# Minibinder mutations at the surface of an L7Ae-like protein

The target was the ribosomal protein L7Ae-like RNA K-turn-binding protein from the Terrabacteria group, possibly a single domain of it. Its site comprised an N-terminal helix, the adjoining loop and a stretch near the C-terminus. The starting design was a 64-residue minibinder that met this site through its helices 2 and 3 and the loop between them.

Target sequence: MDKILSNLGLCARARGLVDGTDIVCSQMADHKIKLVFLAKDASENTKKKIRNKANYYNVEVQESYSSIELSSAIGKENRMVVGISNESFLKILKK

Starting binder sequence: MSAEEILSKFDPETGKEIKEIIFDAKQQGLSEAEWKFLIVQIVKAREKNPKKREKYEKLIEQMP

Folding the sequences together gives this model.
Amino acid sequence: MDKILSNLGLCARARGLVDGTDIVCSQMADHKIKLVFLAKDASENTKKKIRNKANYYNVEVQESYSSIELSSAIGKENRMVVGISNESFLKILKK
Amino acid sequence: MSAEEILSKFDPETGKEIKEIIFDAKQQGLSEAEWKFLIVQIVKAREKNPKKREKYEKLIEQMP
Repeated sequence: MDKILSNLGLCARARGLVDGTDIVCSQMADHKIKLVFLAKDASENTKKKIRNKANYYNVEVQESYSSIELSSAIGKENRMVVGISNESFLKILKK
Repeated sequence: MSAEEILSKFDPETGKEIKEIIFDAKQQGLSEAEWKFLIVQIVKAREKNPKKREKYEKLIEQMP
């Protein structure tokens, strides 16, 4: 399994992430998001919304994984957007 | 105190989750500081009583 995806699963189990377009956008506005995973197969409307919000709040966006890959890693279904809540989880992801 | 003794201080479901996370984190090469950080987050999410939460966080710091 991809190392980043495995570590994302650990972060999910440790309650270190949120998922869903509206929740992630809201938490970016609250400065609670340090990195966003945006599924590469998300709709163009979803991509535009996430990219615009992340650019405005200066949040990094990673688009390397599909919805299936992200959803499977975090133990859910049909997830297009995942937000990482703090810097310690970021360090774990980039191991 | 041994890891097993520390884990026994938690309710069985939380202790099992912590044990599984430690095992998986070590397989990913995470440091002691990193997997302790992960299990502290689990305790913060599961235990709402602040005094019990602080007790559990201190126990985690002692985990070998």

All structures and binding outcomes were computed predictions, not measurements. Each design was built on the best one so far, the incumbent, and compared with it. Residues belong to the binder unless labelled as the target's.

## Helix 2 and the target's N-terminal helix

The first design carried E20->S and Q28->E. E20 had only grazed target R13, while Q28 had hydrogen-bonded to the backbone at target K3 and rested against target L10. The pair left the predicted binding about the same. S20 hydrogen-bonded to target R13, and E28 kept the glutamine's contacts while adding a salt bridge to target K3 and packing against target S6. These additions did not displace the incumbent.

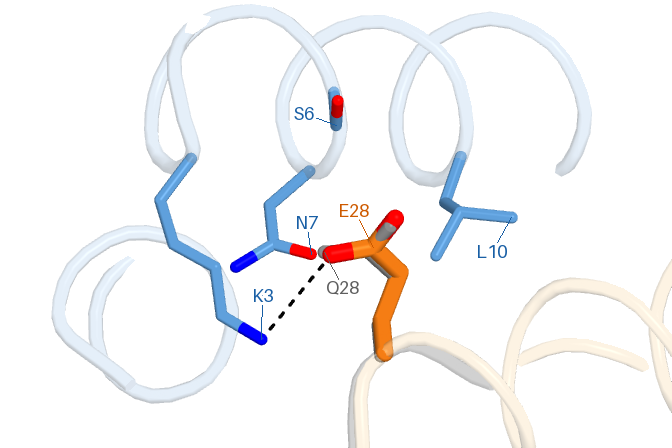
Q28->E near target K3, S6, N7 and L10, with the old side chain gray, the new one orange and the target's residues blue. Here and below, any dashes link polar atoms that lie close in one sampled model; only those that persist from model to model count as bonds in the text.

I21 had packed against target R13, whereas I22 had no stable target contact. Given I21->V and I22->R, the design was expected to fall far short of the incumbent. No reliable binding arrangement emerged. Arginine in place of a hydrophobic residue may have disturbed the binder's own packing.

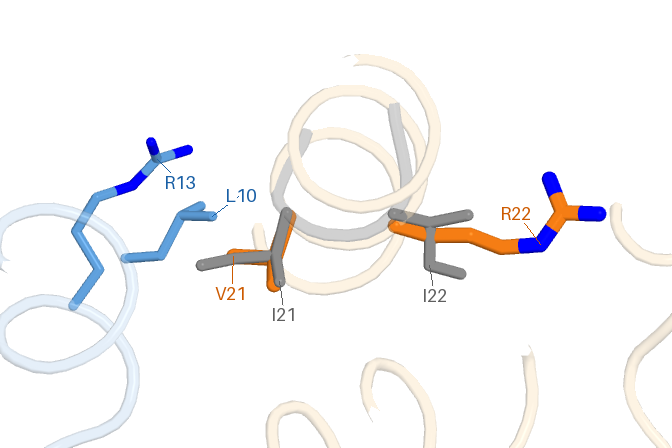
I21->V and I22->R near target L10 and R13, with the variant overlaid on the incumbent.

## Helix 3 and its neighbours

L30->M, I42->K and A45->I replaced residues lying against target I92 and K95, target A14, and target R15, respectively. Together they likely made a far looser binder, which could not be placed with confidence. Lysine at a nonpolar contact, close to the target's arginines, was a plausible cause, as was crowding by I45.

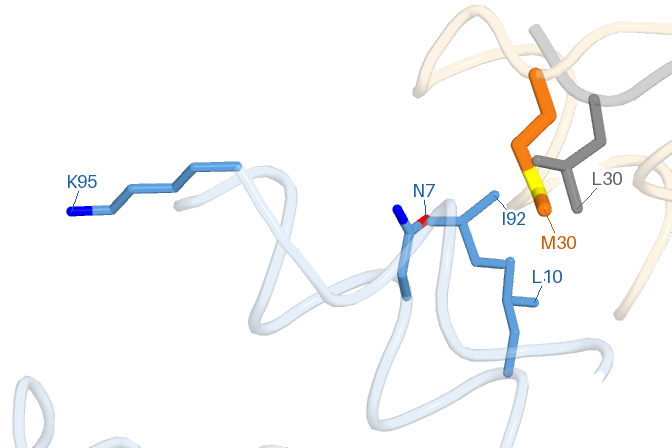
L30->M near target N7, L10, I92 and K95.

The next design combined I21->Q, D24->Y and F37->E. I21 had packed on target R13, D24 had formed a salt bridge with it, and F37 had covered target S88, F89 and I92. Predicted binding dropped sharply, and the complex was uncertain. Losing a charge pair and putting a carboxylate on a hydrophobic patch could each have contributed.

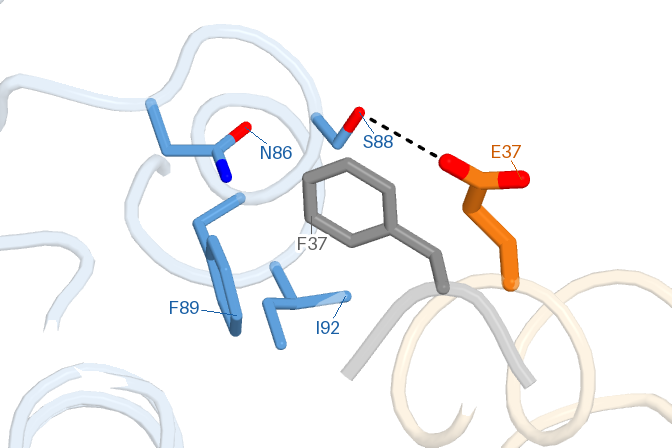
F37->E near target N86, S88, F89 and I92.

E20->Y, E34->N and Q41->I followed. E20 had brushed target R13, E34 had packed against target I92 and K95 and paired with the lysine's charge, and Q41 had lain against target A14 and F89. The design showed a large loss of predicted affinity, with no dependable placement. The short, neutral asparagine could not have kept the salt bridge, though the other mutations may also have mattered.

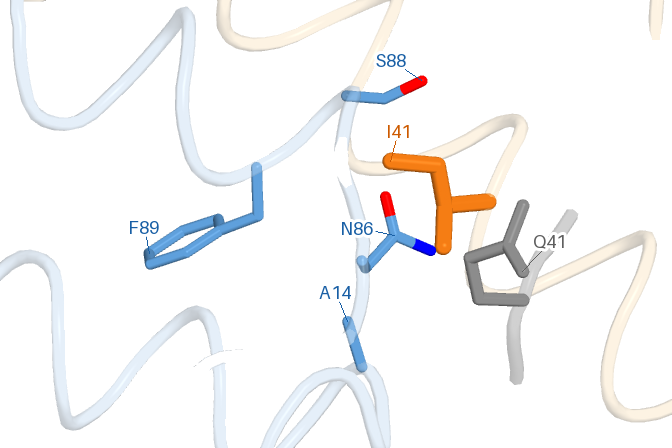
Q41->I near target A14, N86, S88 and F89.

## Around the target's basic residues

E13->K, at a position without stable target contact, was paired with Q28->E, at the residue touching target K3 and L10. These rendered the binder less sticky in the prediction. E28 retained only the packing on target L10, and L30 lost contact with target K95. K13 made no lasting contact, but its positive charge may have suited this basic site poorly.

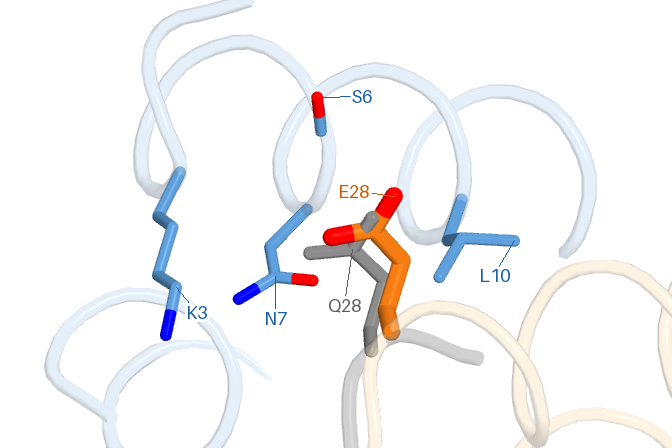
Q28->E beside target K3, S6, N7 and L10.

F10 had no persistent target contact, I21 had packed on target R13, and R46 had sat near the like-charged target R15. With F10->M, I21->V and R46->E, the design was expected to surpass the incumbent, and all three were carried forward. E46 formed a salt bridge with target R15, V21 kept its packing and M10 stayed out of contact, while L30 lost target K95. Turning repulsion into attraction was the likeliest explanation, although no mutation was isolated.

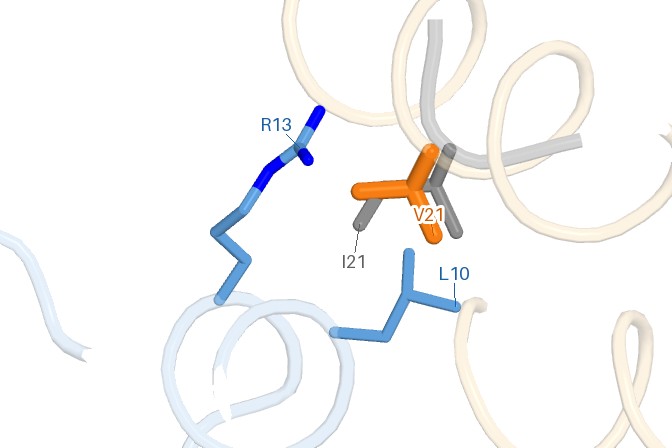
I21->V near target L10 and R13.

E20->S and Q28->E were then combined with I39->L. In the new incumbent, E20 grazed target R13, Q28 packed on target L10, and I39 had no stable target contact. The result was likely a far looser binder. S20 hydrogen-bonded to target R13, and E28 traded target L10 for the backbone at target K3 and packing on target S6. V21 lost target R13. L39 made no contact, so any effect from it was presumably indirect.

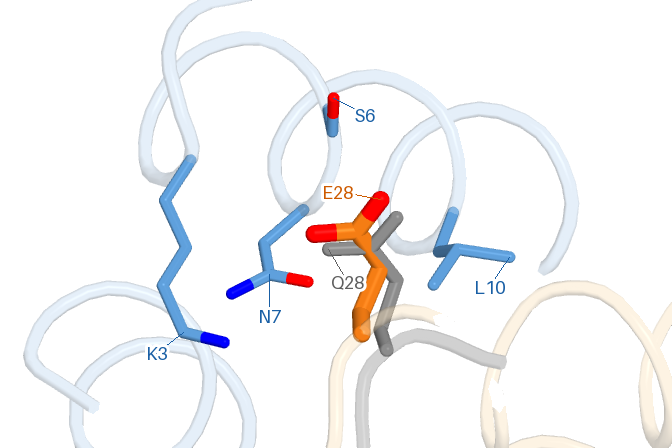
Q28->E with target K3, S6, N7 and L10.

M1->P changed a terminal residue without target contact, and Q28->E changed the one resting on target L10. Computed binding went down. E28 kept that packing and gained a backbone hydrogen bond and salt bridge with target K3, plus contact with target S6, while P1 made none. The contacts did not explain the decline.

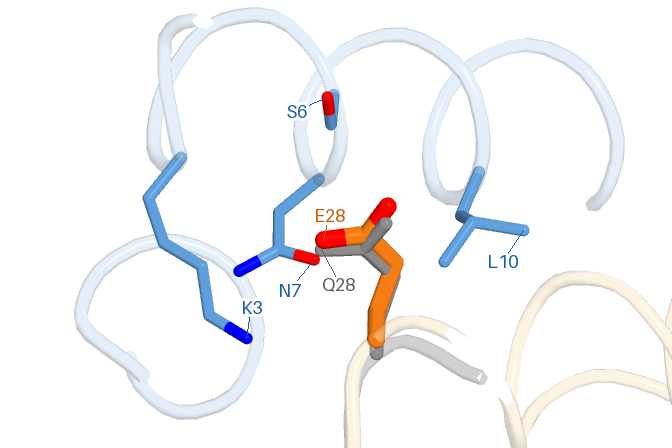
Q28->E alongside target K3, S6, N7 and L10.

The next design carried E17->S, Q28->E and I42->V. E17 had formed a salt bridge with target R15, Q28 had touched target L10, and I42 had packed on target R13 and A14. The loss of predicted affinity was large. S17 made no stable contact, V42 reached only target A14, and Q41 lost that alanine. E28 bonded to target K3 and S6, but this apparently could not offset shorter side chains around the arginines.

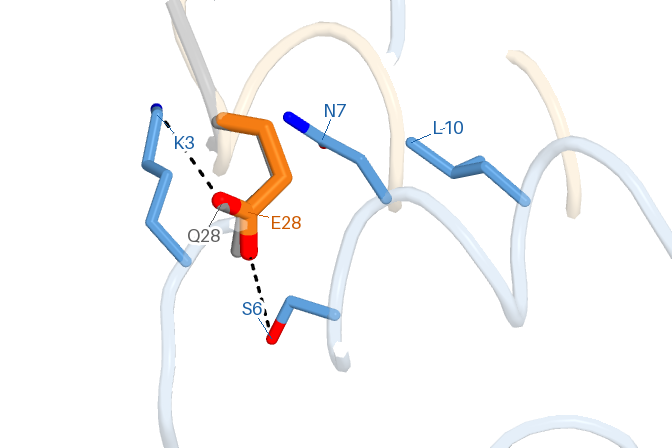
Q28->E and nearby target K3, S6, N7 and L10.

D24->W and E34->I replaced the salt-bridge partners of target R13 and K95, with E34 also having packed on target I92 and K95. The binder became far less sticky in the model and had no trustworthy position on the target. Hydrophobic side chains probably could not stand in for these charge pairs.

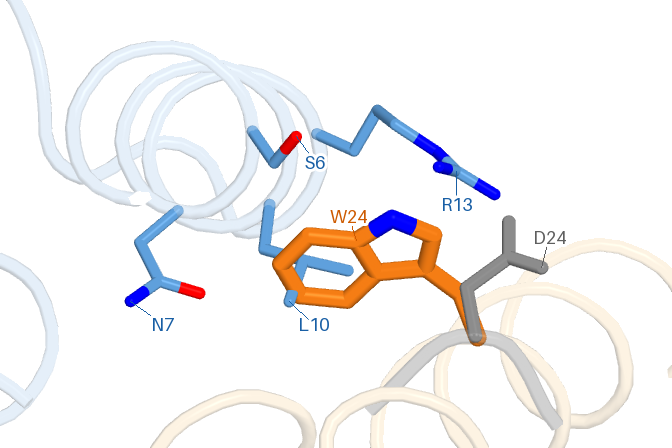
D24->W near target S6, N7, L10 and R13, with the variant overlaid on the incumbent.

A45 had packed against target R15, and E46 had paired with its charge. Given A45->S and E46->Q, the design was expected to fall short of the incumbent. S45 preserved the packing, but Q46 made only glancing contact. Since glutamine is close to glutamate in size, this suggested that the charge mattered.

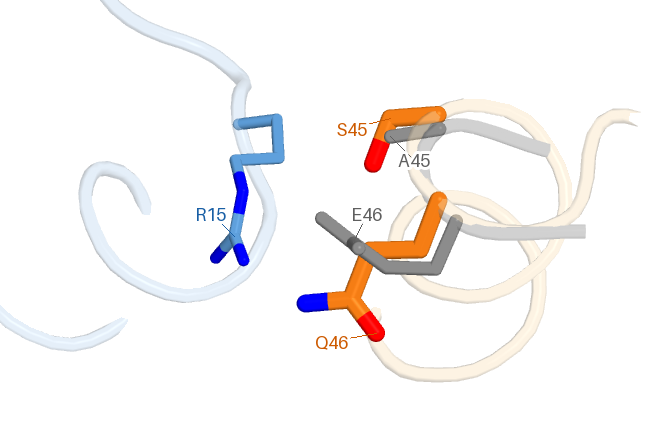
A45->S and E46->Q near target R15.

E20->S and Q28->E were next applied to this incumbent as a pair, replacing the marginal contact with target R13 and the glutamine on target L10. They likely made the binder neither tighter nor looser, and were not kept. S20 hydrogen-bonded to target R13, and E28 engaged target K3, S6 and L10, including the salt bridge. The comparison implicated I39->L in the earlier large loss, since that design differed only there.

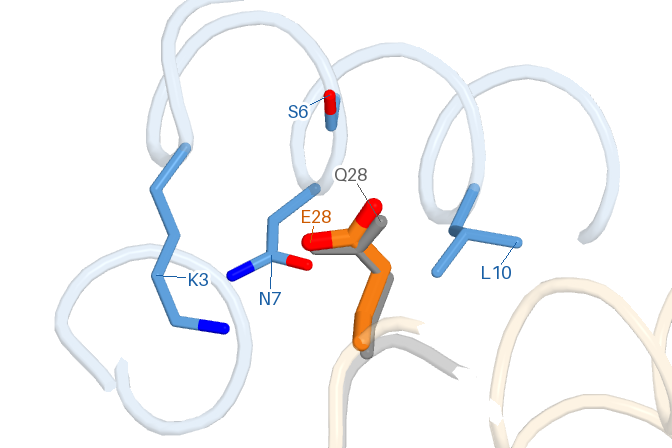
Q28->E facing target K3, S6, N7 and L10.

Q41->V and E46->I altered the residue against target A14 and F89 and the salt-bridge partner of target R15. Predicted binding fell steeply, leaving no well-defined complex. Removing the acid probably contributed, and a beta-branched residue at 41, present in both designs that changed this position, may also have fitted poorly.

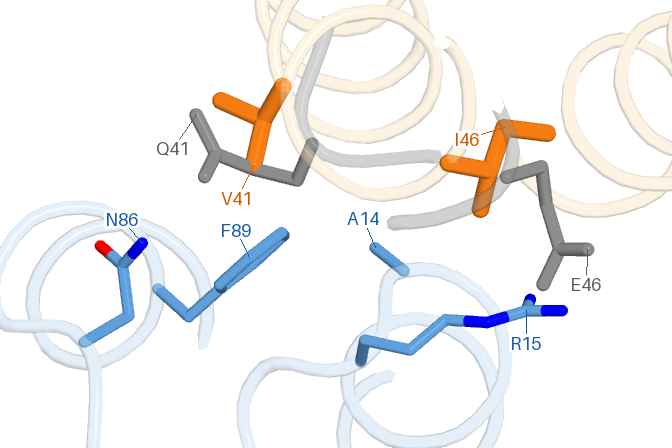
Q41->V and E46->I near target A14, R15, N86 and F89.

E17->D and E20->D shortened the acid paired with target R15 and the one skimming target R13. The design showed a loss of predicted affinity. D17 kept its salt bridge, D20 packed against target R13 and formed a salt bridge with it, and L30 regained target K95. However, Q28 lost target L10 and Q41 lost target A14, suggesting that the shorter acids shifted the binder at the expense of packing.

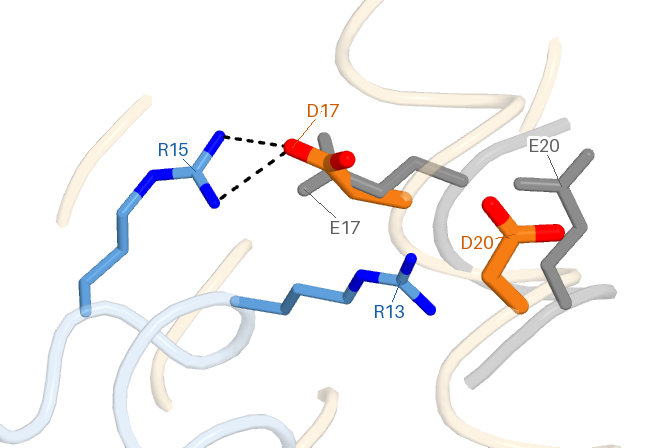
E17->D and E20->D near target R13 and R15.

E20->S, at the light contact with target R13, was combined with Y56->D, at a helix 4 position without stable target contact. The pair rendered the binder stickier in the prediction, and both mutations were carried forward. S20 hydrogen-bonded to target R13, while D56 made no contact. That bond had also appeared in designs that did not improve, so it could not take the credit alone. Added negative charge at 56 may have helped at a distance.

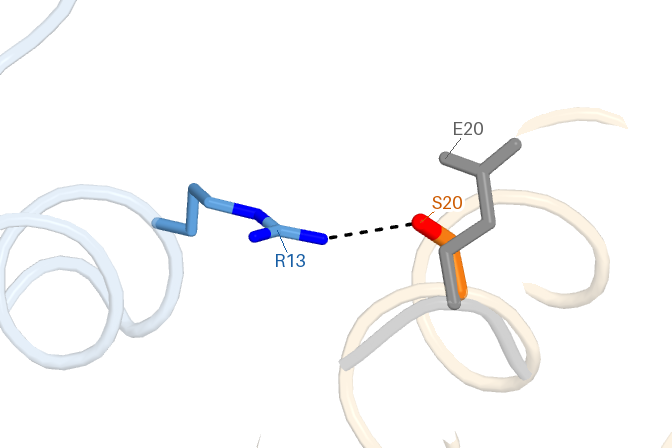
E20->S near target R13.

## The end of helix 2 and the target's hydrophobic patch

I22 had no lasting target contact, and Q28 lay on target L10. With I22->R and Q28->E, the design was expected to fall far short of the incumbent, and its placement was unreliable. Both designs containing R22 had behaved this way, whereas V21 and E28 had each been tolerated elsewhere. This pointed to a structural role for I22.

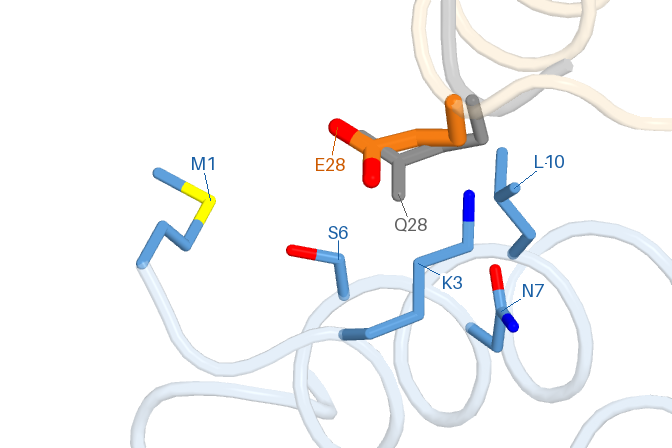
Q28->E near target M1, K3, S6, N7 and L10.

L7->A and Q27->K, both at positions without stable target contact, accompanied Q28->E at the target L10 contact. They likely made a far looser binder. E28 kept that packing and bonded to target K3 through the backbone and a salt bridge, while A7 and K27 made no contacts. The interface did not account for the drop, which may have reflected lost packing in helix 1 or the added positive charge.

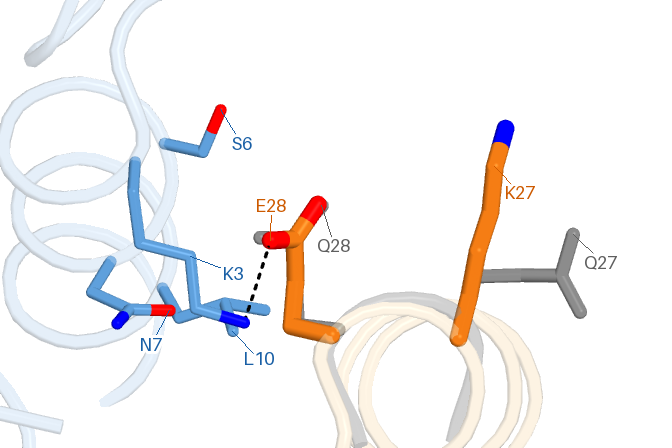
Q28->E and Q27->K near target K3, S6, N7 and L10.

E17->L and F37->Y replaced a salt-bridge partner of target R15 and the ring covering target S88, F89 and I92. Computed binding went down. Y37 kept the packing and added a hydrogen bond to target N86, but L17 lay against target R13 instead, and Q41 lost target A14. The missing salt bridge plausibly outweighed the new bond.

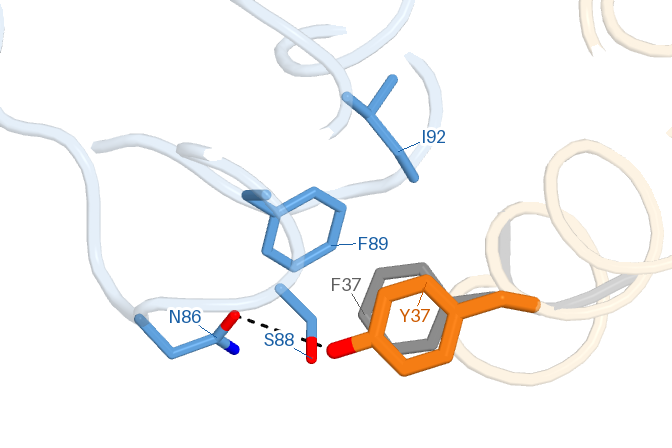
F37->Y near target N86, S88, F89 and I92.

## The interface as a whole

The best design carried F10->M, E20->S, I21->V, R46->E and Y56->D. It was predicted to bind better than the starting design, with a confidently modelled interface.

Final binder sequence: MSAEEILSKMDPETGKEIKSVIFDAKQQGLSEAEWKFLIVQIVKAEEKNPKKREKDEKLIEQMP

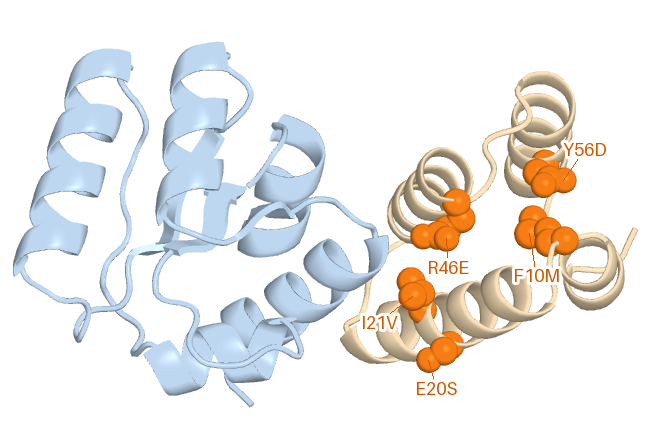
The final complex, with the target pale blue, the binder pale orange and side chains that differ from the start as orange spheres.

The predictions favored acidic partners for the target's basic residues: E17 and E46 for target R15, D24 for target R13, and E34 for target K95. Target R13 also accepted a hydrogen bond partner in S20 and a compact hydrophobic neighbour in V21. The nonpolar patch of target A14, F89 and I92 was covered by aromatic F37, aliphatic L38 and I42, and the unbranched Q41. Small A45 sat against target R15, and neutral Q28 sufficed at target L10.

Although most mutations were tested only in groups, the predictions argued against removing those acids, adding positive charge, placing charges on the nonpolar patch or using beta-branched residues at 41. They also favored leaving I22 and I39 intact despite their lack of target contacts. Extra contacts were no guarantee of improvement, as no design with a salt bridge from E28 to target K3 was predicted to surpass its incumbent.